Student: The target is a Roadblock/LC7 domain-containing protein from Nonomuraea.

Target sequence: MDNLKQGALGIDLMISELVDADPGITHAAVISTDGRPLATTLHLAPGRAELLASYACELLKLAWGAATGFNAGSAHQVMIEMGGGVLITQTINDHLGLAVLADPECDLGNVAWHITHVANEVRQTVTPDVQKALHATRFR

Starting minibinder: GDVKVNVKEAIIGGETYTVEELKSKSNRRKLFALLRKLGVSPSEVSNFVKMKDGEPYVDEDLIRKHAKSEEAAKDIVNIIILLAQLFLN

A model of the two together, with the target as the first chain:
Amino acid sequence: MDNLKQGALGIDLMISELVDADPGITHAAVISTDGRPLATTLHLAPGRAELLASYACELLKLAWGAATGFNAGSAHQVMIEMGGGVLITQTINDHLGLAVLADPECDLGNVAWHITHVANEVRQTVTPDVQKALHATRFR
Amino acid sequence: GDVKVNVKEAIIGGETYTVEELKSKSNRRKLFALLRKLGVSPSEVSNFVKMKDGEPYVDEDLIRKHAKSEEAAKDIVNIIILLAQLFLN
């Protein structure tokens, strides 16, 4: 394990704190806009993390396409309410997204508030060194 | 000096916390709250962790410069060791 792994530790801890603070949130991940999981919370298996990142990336791409097609500026957040849960994807910056899985009974207002807060915190924390550390392959 | 991250438990504020119990959401929440109370946000933790030959270490000297007291520094070191053990190892 090299120095790049510890560089993303702060990001790992921020999204872990997000999941721990909101009873409705079960898992979270920071994902790349190319569809890779860059940081994940505990108990999210690597295969599930890959699936989450892949869907979150495609949802954001579709949302950007819609925003462009309707001349509505940029897309910030996408939400899918499913019978067994909620998937929320929030833009962090041009290269990163925050993907969140929540219970179907969650308080969406609280969840949205926590996601927005943490996404802003991650955006402010990401330096070139942190960005490089996030892209270190920890989940392969 | 530097403290190697290789523990199963640590004492924080006179109470013992194990790495195993920190797999529980409620126990981690308590630890995050203690860390913030001691003046360290989760985003700042990586500033205090370094890698040597692929092994994680906590920079005790840097934490001591940051902390409000020697007692607080000891607690911050132990919290960061536990979190680093859980997330890096």

Tutor: Structures and outcomes are computed rather than measured, with each effect coming from a comparison of predicted interfaces.

Student: The first round makes P42→H and S46→T in the binder's third helix. What happens?

Tutor: The predicted effect is negative, so the starting design remains the current lead. H42 hydrogen-bonds to target E17 but gives up proline's contacts with L13 and M14. T46 bonds to target Q6 and reaches further than serine. The binder shifts, however, and its K25 loses target V19, so the new bonds may come at the expense of overall fit.

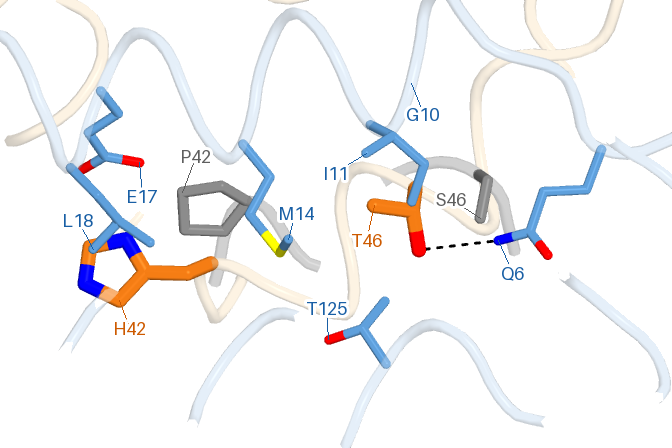
P42→H and S46→T near target Q6, M14 and E17, with old side chains gray, new ones orange and target residues blue. These views use one predicted model apiece and draw its polar contacts as dashes; some don't hold up in repeat predictions, and the text doesn't count them.

Student: What about S43→A with S46→A in that helix?

Tutor: This pair outperforms in silico and becomes the current lead. A43 keeps serine's contact with target M14, while A46, where serine only grazed the surface, forms a backbone hydrogen bond with target Q6. Alanine favors helices and suits a greasy neighbor like methionine, which may help, though neither mutation can be credited alone.

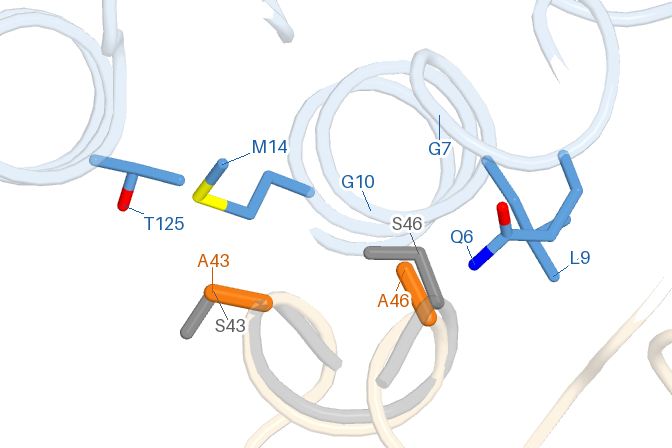
S43→A and S46→A beside target Q6, G10 and M14.

Student: And L83→F, in the fifth helix?

Tutor: Its predicted effect is positive, and it is carried forward. In the current lead, leucine hardly reaches target L13, whereas phenylalanine rests against it. The larger ring probably fills a hydrophobic gap. Elsewhere, binder R28 gains a hydrogen bond to target S16, though A46 loses its bond to Q6.

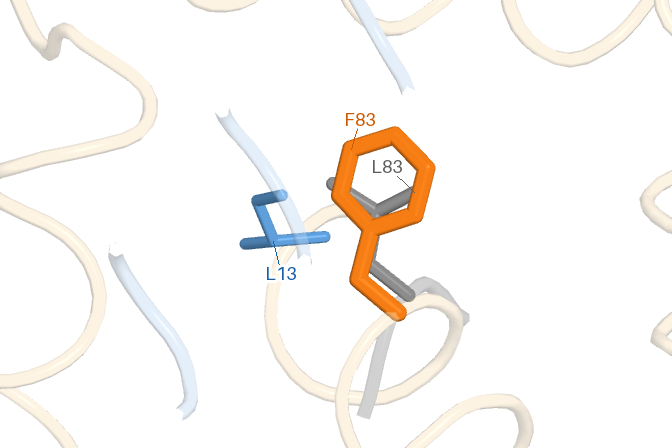
L83→F next to target L13.

Student: How does F32→Y in the second helix fare with V45→P in the third?

Tutor: The variant underperforms badly in silico, and no reliable binding arrangement emerges. F32 lies against target L13, S16 and E17, and V45 against L9 and L13. The added hydroxyl might not fit, or proline might distort the helix, but there are no new contacts to check either idea against.

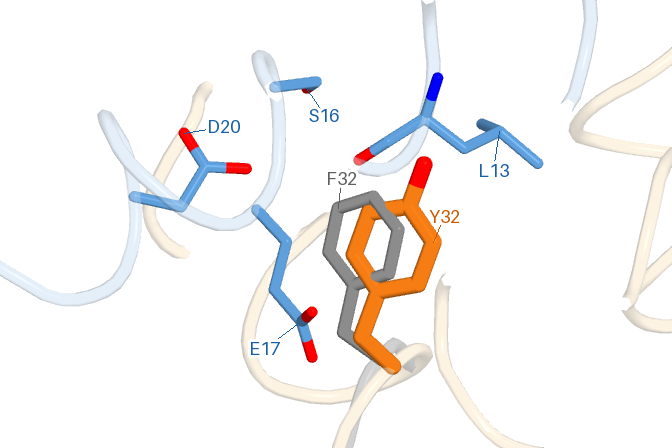
F32→Y laid onto the earlier design's pose, near target L13, S16 and E17.

Student: What does A43→V do alone?

Tutor: The predicted effect is negative, so alanine stays. Valine keeps target M14 and adds T125, but binder V45 loses target L9 and M51 loses K5. Other contacts return, leaving no clear explanation. Possibly a branched side chain sits less comfortably in this helix.

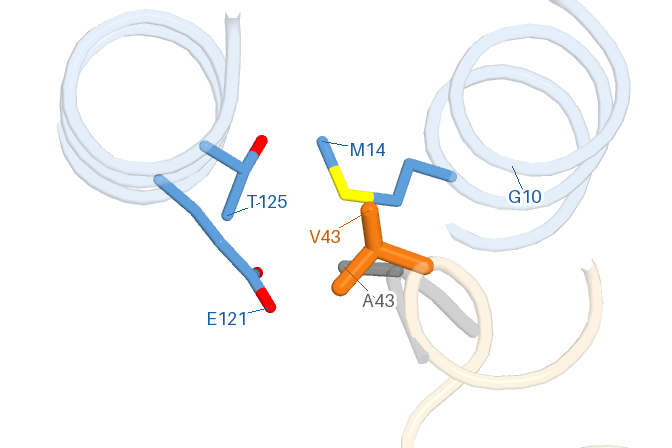
A43→V near target M14 and T125.

Student: Suppose we combine R36→Q, in the second helix, with P42→A?

Tutor: That has a strongly negative predicted effect. R36 forms salt bridges with target E17 and E121, while the shorter, neutral glutamine finds no lasting partner. A42 retains target L13 and M14 but loses E17. Removing a positive charge from this acidic patch is a plausible cause, although the alanine may contribute.

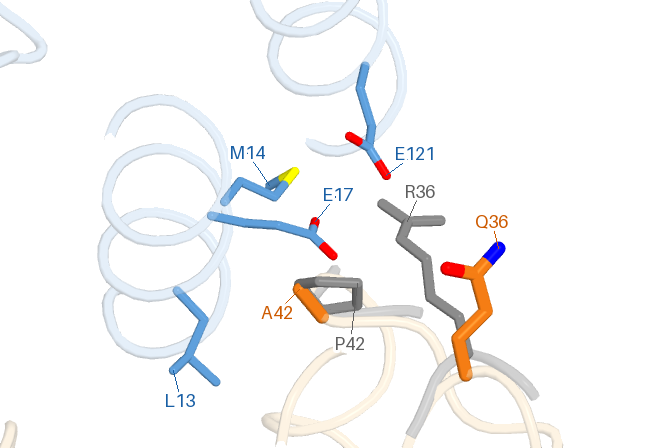
R36→Q and P42→A around target L13, M14, E17 and E121.

Student: What about K52→H in the binder's strand, plus L88→K near its C-terminus?

Tutor: Together they underperform in silico. Position 52 goes from no lasting contact to merely brushing target D2. L88 touches target K5 and L9 and makes a backbone hydrogen bond with K5, all of which K88 loses. Lysine seems a poor match for a leucine and another positive charge.

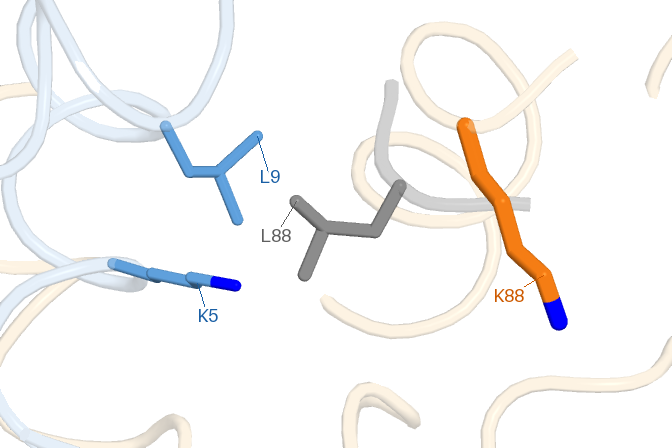
L88→K beside target K5 and L9.

Student: How do P42→V and F83→N compare with the current lead?

Tutor: They fall far below it in silico. V42 keeps target M14 and E17 but trades L13 for L18, and the small, polar N83 only skims L13. Both withdraw from the same hydrophobic residue, which may explain the drop. Binder K23 also loses its backbone bond with target H43.

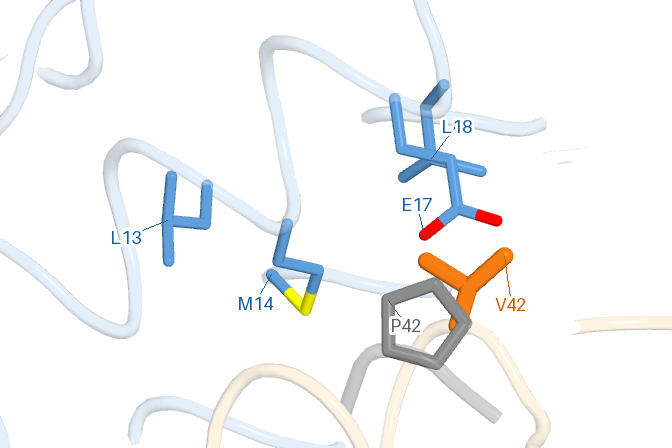
P42→V among target L13, M14, E17 and L18.

Student: And F32→H with M51→R, in the strand?

Tutor: The predicted effect is sharply negative. H32 keeps phenylalanine's partners and adds hydrogen bonds to target S16 and D20, but offers L13 a more polar ring. M51 lies along target D2, K5 and Q6, whereas R51 keeps only K5, bringing like charges together. Either mismatch could outweigh the added bonds.

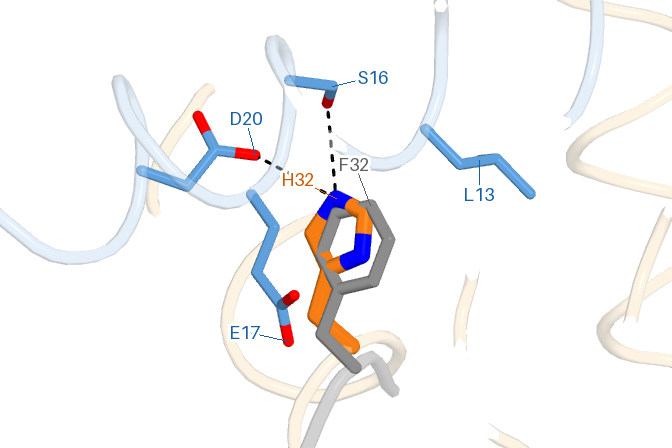
F32→H near target L13, S16, E17 and D20.

Student: What follows from R36→Y and F87→N, in the fifth helix?

Tutor: The design underperforms by a wide margin in silico, with no dependable docking. Tyrosine cannot reproduce R36's salt bridges. F87 spans target L9, D12, L13, S16 and L42, a leucine-rich surface that asparagine is probably too small and polar to cover.

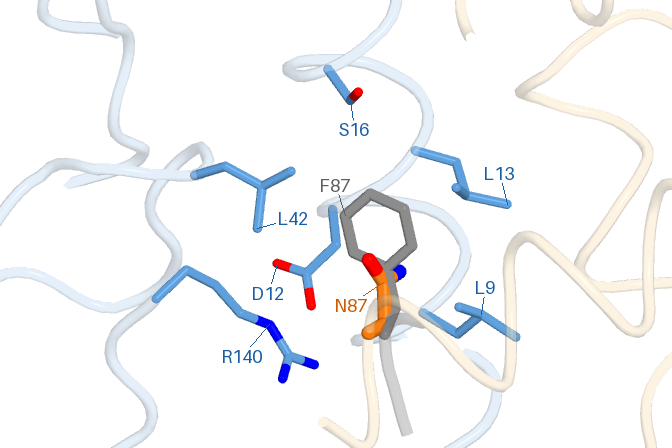
F87→N near target L9, D12, L13, S16 and L42.

Student: Then what about F87→L, paired with P42→K?

Tutor: Here too the predicted effect is strongly negative, and the binder's placement is uncertain. Leucine is hydrophobic but lacks the ring's breadth, while lysine brings charge where proline meets target L13 and M14. Since both change, we cannot tell whether leucine alone would be tolerated.

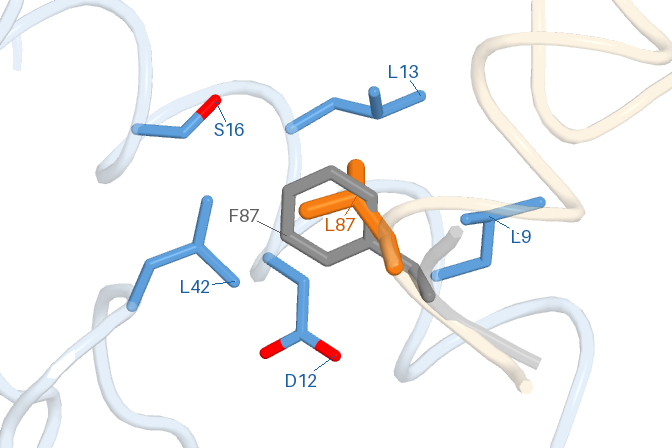
F87→L facing target L9, L13 and L42.

Student: How does R28→G in the second helix do with A46→P?

Tutor: The combination outperforms in silico and takes over as the current lead. Glycine surrenders R28's salt bridge with target D20, its hydrogen bond to S16 and its contact with L42. But where A46 only grazed the target, P46 nestles against Q6, L9 and G10, with a backbone bond to Q6. Its compact ring may suit the space beside the target's glycine. Binder K23 and K25 also gain contacts, and neither mutation's share is isolated.

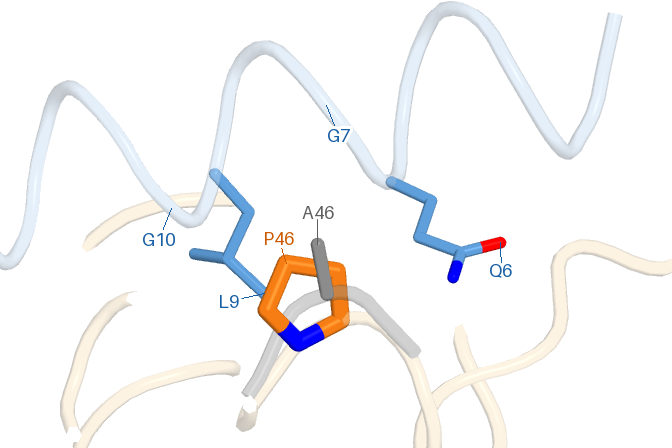
A46→P against target Q6, G7, L9 and G10.

Student: What happens with K25→L, in the second helix, and F87→H?

Tutor: The predicted effect is heavily negative, with no trustworthy complex. K25 hydrogen-bonds to the backbone of target V19, D22, P23 and I25, where a helix ends in a loop. Lysine's amino group suits exposed carbonyls, and leucine's side chain cannot bond to them. Histidine, meanwhile, keeps a ring at 87 but is probably too polar for target L9 and L13.

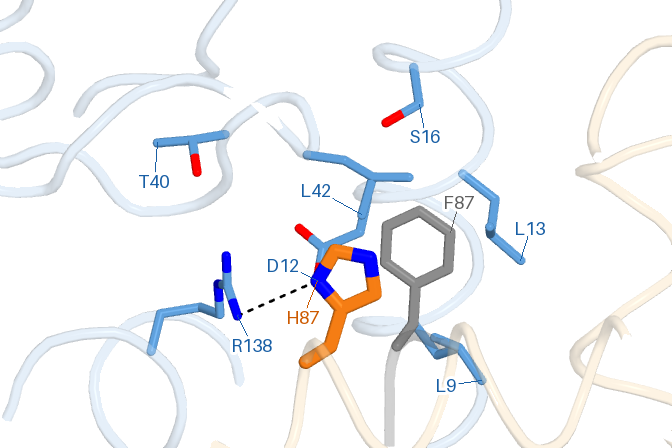
F87→H near target L9, D12 and L13.

Student: And R36→F together with P42→E?

Tutor: They underperform severely in silico, leaving the binding position unresolved. Phenylalanine removes the charge that pairs with target E17 and E121, and glutamate adds a negative one where proline touches E17. Attraction around that patch may well turn into repulsion.

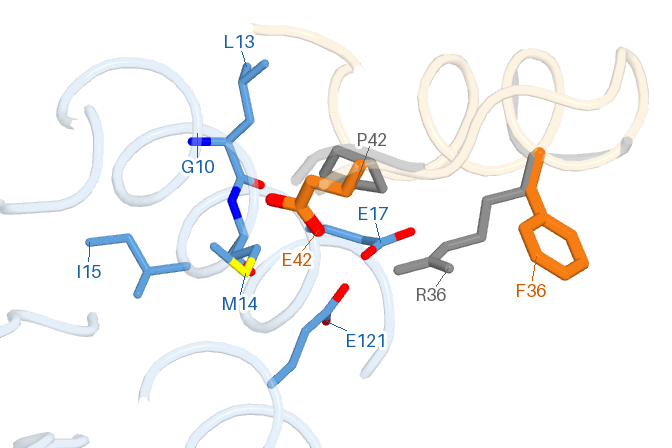
R36→F and P42→E laid onto the earlier design's pose, near target M14, E17 and E121.

Student: What do M51→E and E71→Q, in the fifth helix, bring?

Tutor: A large negative predicted effect. Neither residue at 71 has a lasting target contact. M51 touches target D2 and K5, while E51 loses K5 and sits near the like-charged D2. That repulsion is the likelier cause, though an indirect effect from 71 remains possible.

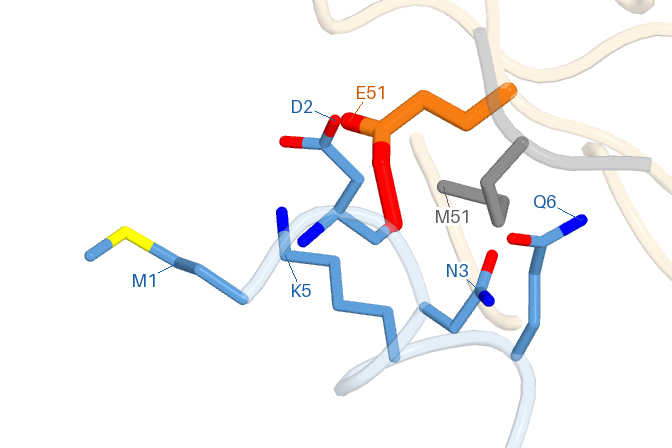
M51→E beside target D2 and K5.

Student: How about P46→K with M51→R?

Tutor: This variant underperforms in silico. K46 skims the target, losing proline's close fit with Q6, L9 and G10 and its backbone bond. R51 leaves target K5 and this time hydrogen-bonds to the backbone of D2. Its earlier charge conflict is therefore no general explanation, and the looser fit at 46 may matter here.

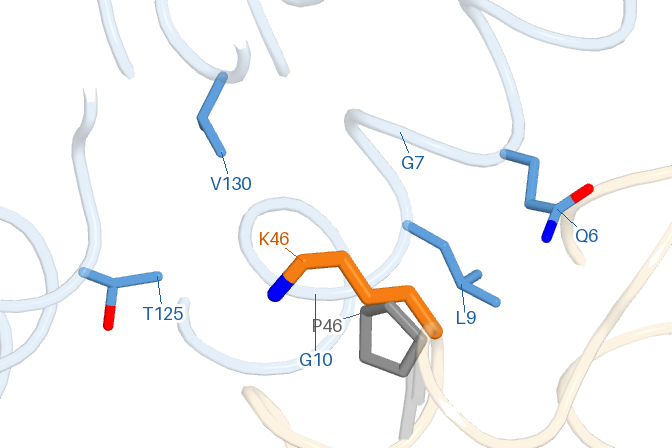
P46→K near target Q6, L9, G10 and T125.

Student: What if K25→L comes with F32→N?

Tutor: The predicted effect is very negative, and no convincing complex forms. Leucine again cannot supply K25's bonds to the target backbone, and asparagine removes the ring covering target L13, S16 and E17. Both losses could matter, since neither is tested alone.

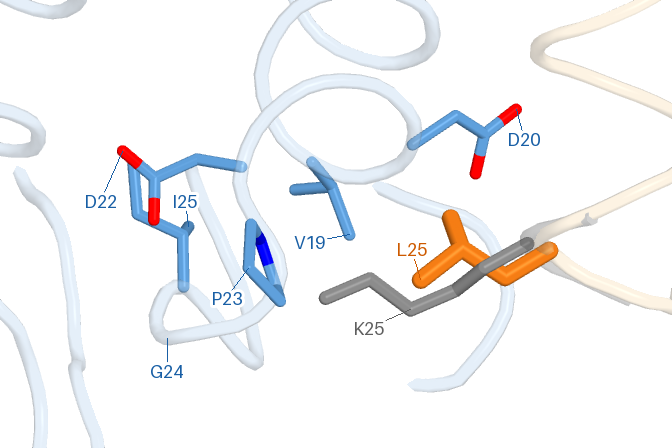
K25→L laid onto the earlier design's pose, near target V19, D22, P23 and I25.

Student: And V49→Y, in the strand?

Tutor: It underperforms greatly in silico, so valine stays. V49 only brushes target L9, while tyrosine contacts Q6 and L9 and makes a backbone bond with Q6. Binder P46 loses L9, hinting at crowding, but the contacts do not explain so large a drop.

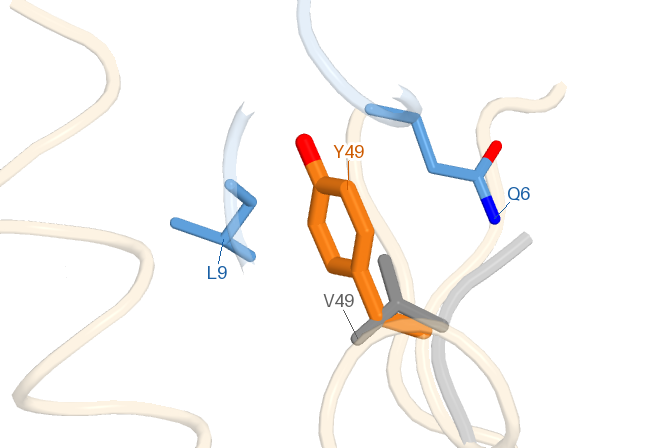
V49→Y beside target Q6 and L9.

Student: Which design comes out best overall?

Tutor: The one from round twelve, carrying R28→G, S43→A, S46→P by way of alanine, and L83→F. It far outperforms the start in silico, and its interface is predicted with confidence.

Final sequence: GDVKVNVKEAIIGGETYTVEELKSKSNGRKLFALLRKLGVSPAEVPNFVKMKDGEPYVDEDLIRKHAKSEEAAKDIVNIIILFAQLFLN

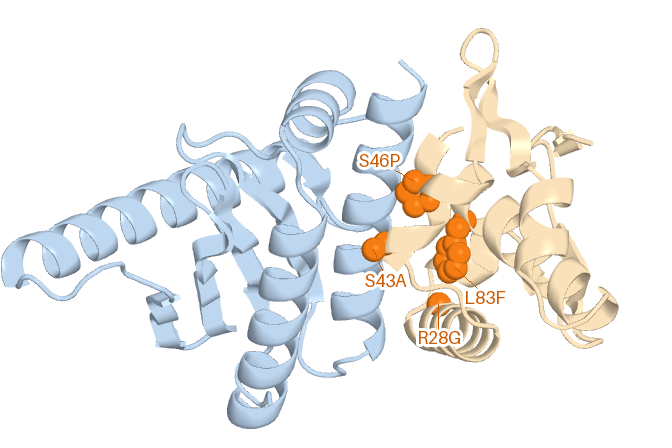
The final complex, with the target pale blue, the binder pale orange and side chains that differ from the start as orange spheres.

Student: So what does this target want from a binder?

Tutor: The predictions favor hydrophobic cover over target L9, L13 and M14. Binder F32, F83 and F87 supply aromatic rings, supported by P42, V45 and L88, while L86 meets target L42. Compact residues suit the third helix, with alanine at 43 and proline at 46.

Around that core, they favor lysine at 25 for the target's backbone carbonyls, arginine at 36 for E17 and E121, and neutral methionine at 51 beside the oppositely charged D2 and K5. Binder R28's salt bridge appears dispensable, at least alongside P46.

They disfavor polar replacements for the rings, charge at 42, 51 or 88, and added bulk at 43 or 49. Most of those preferences come from paired mutations, so they are tentative. Extra hydrogen bonds alone are a poor guide, as several designs gain them and still underperform in silico.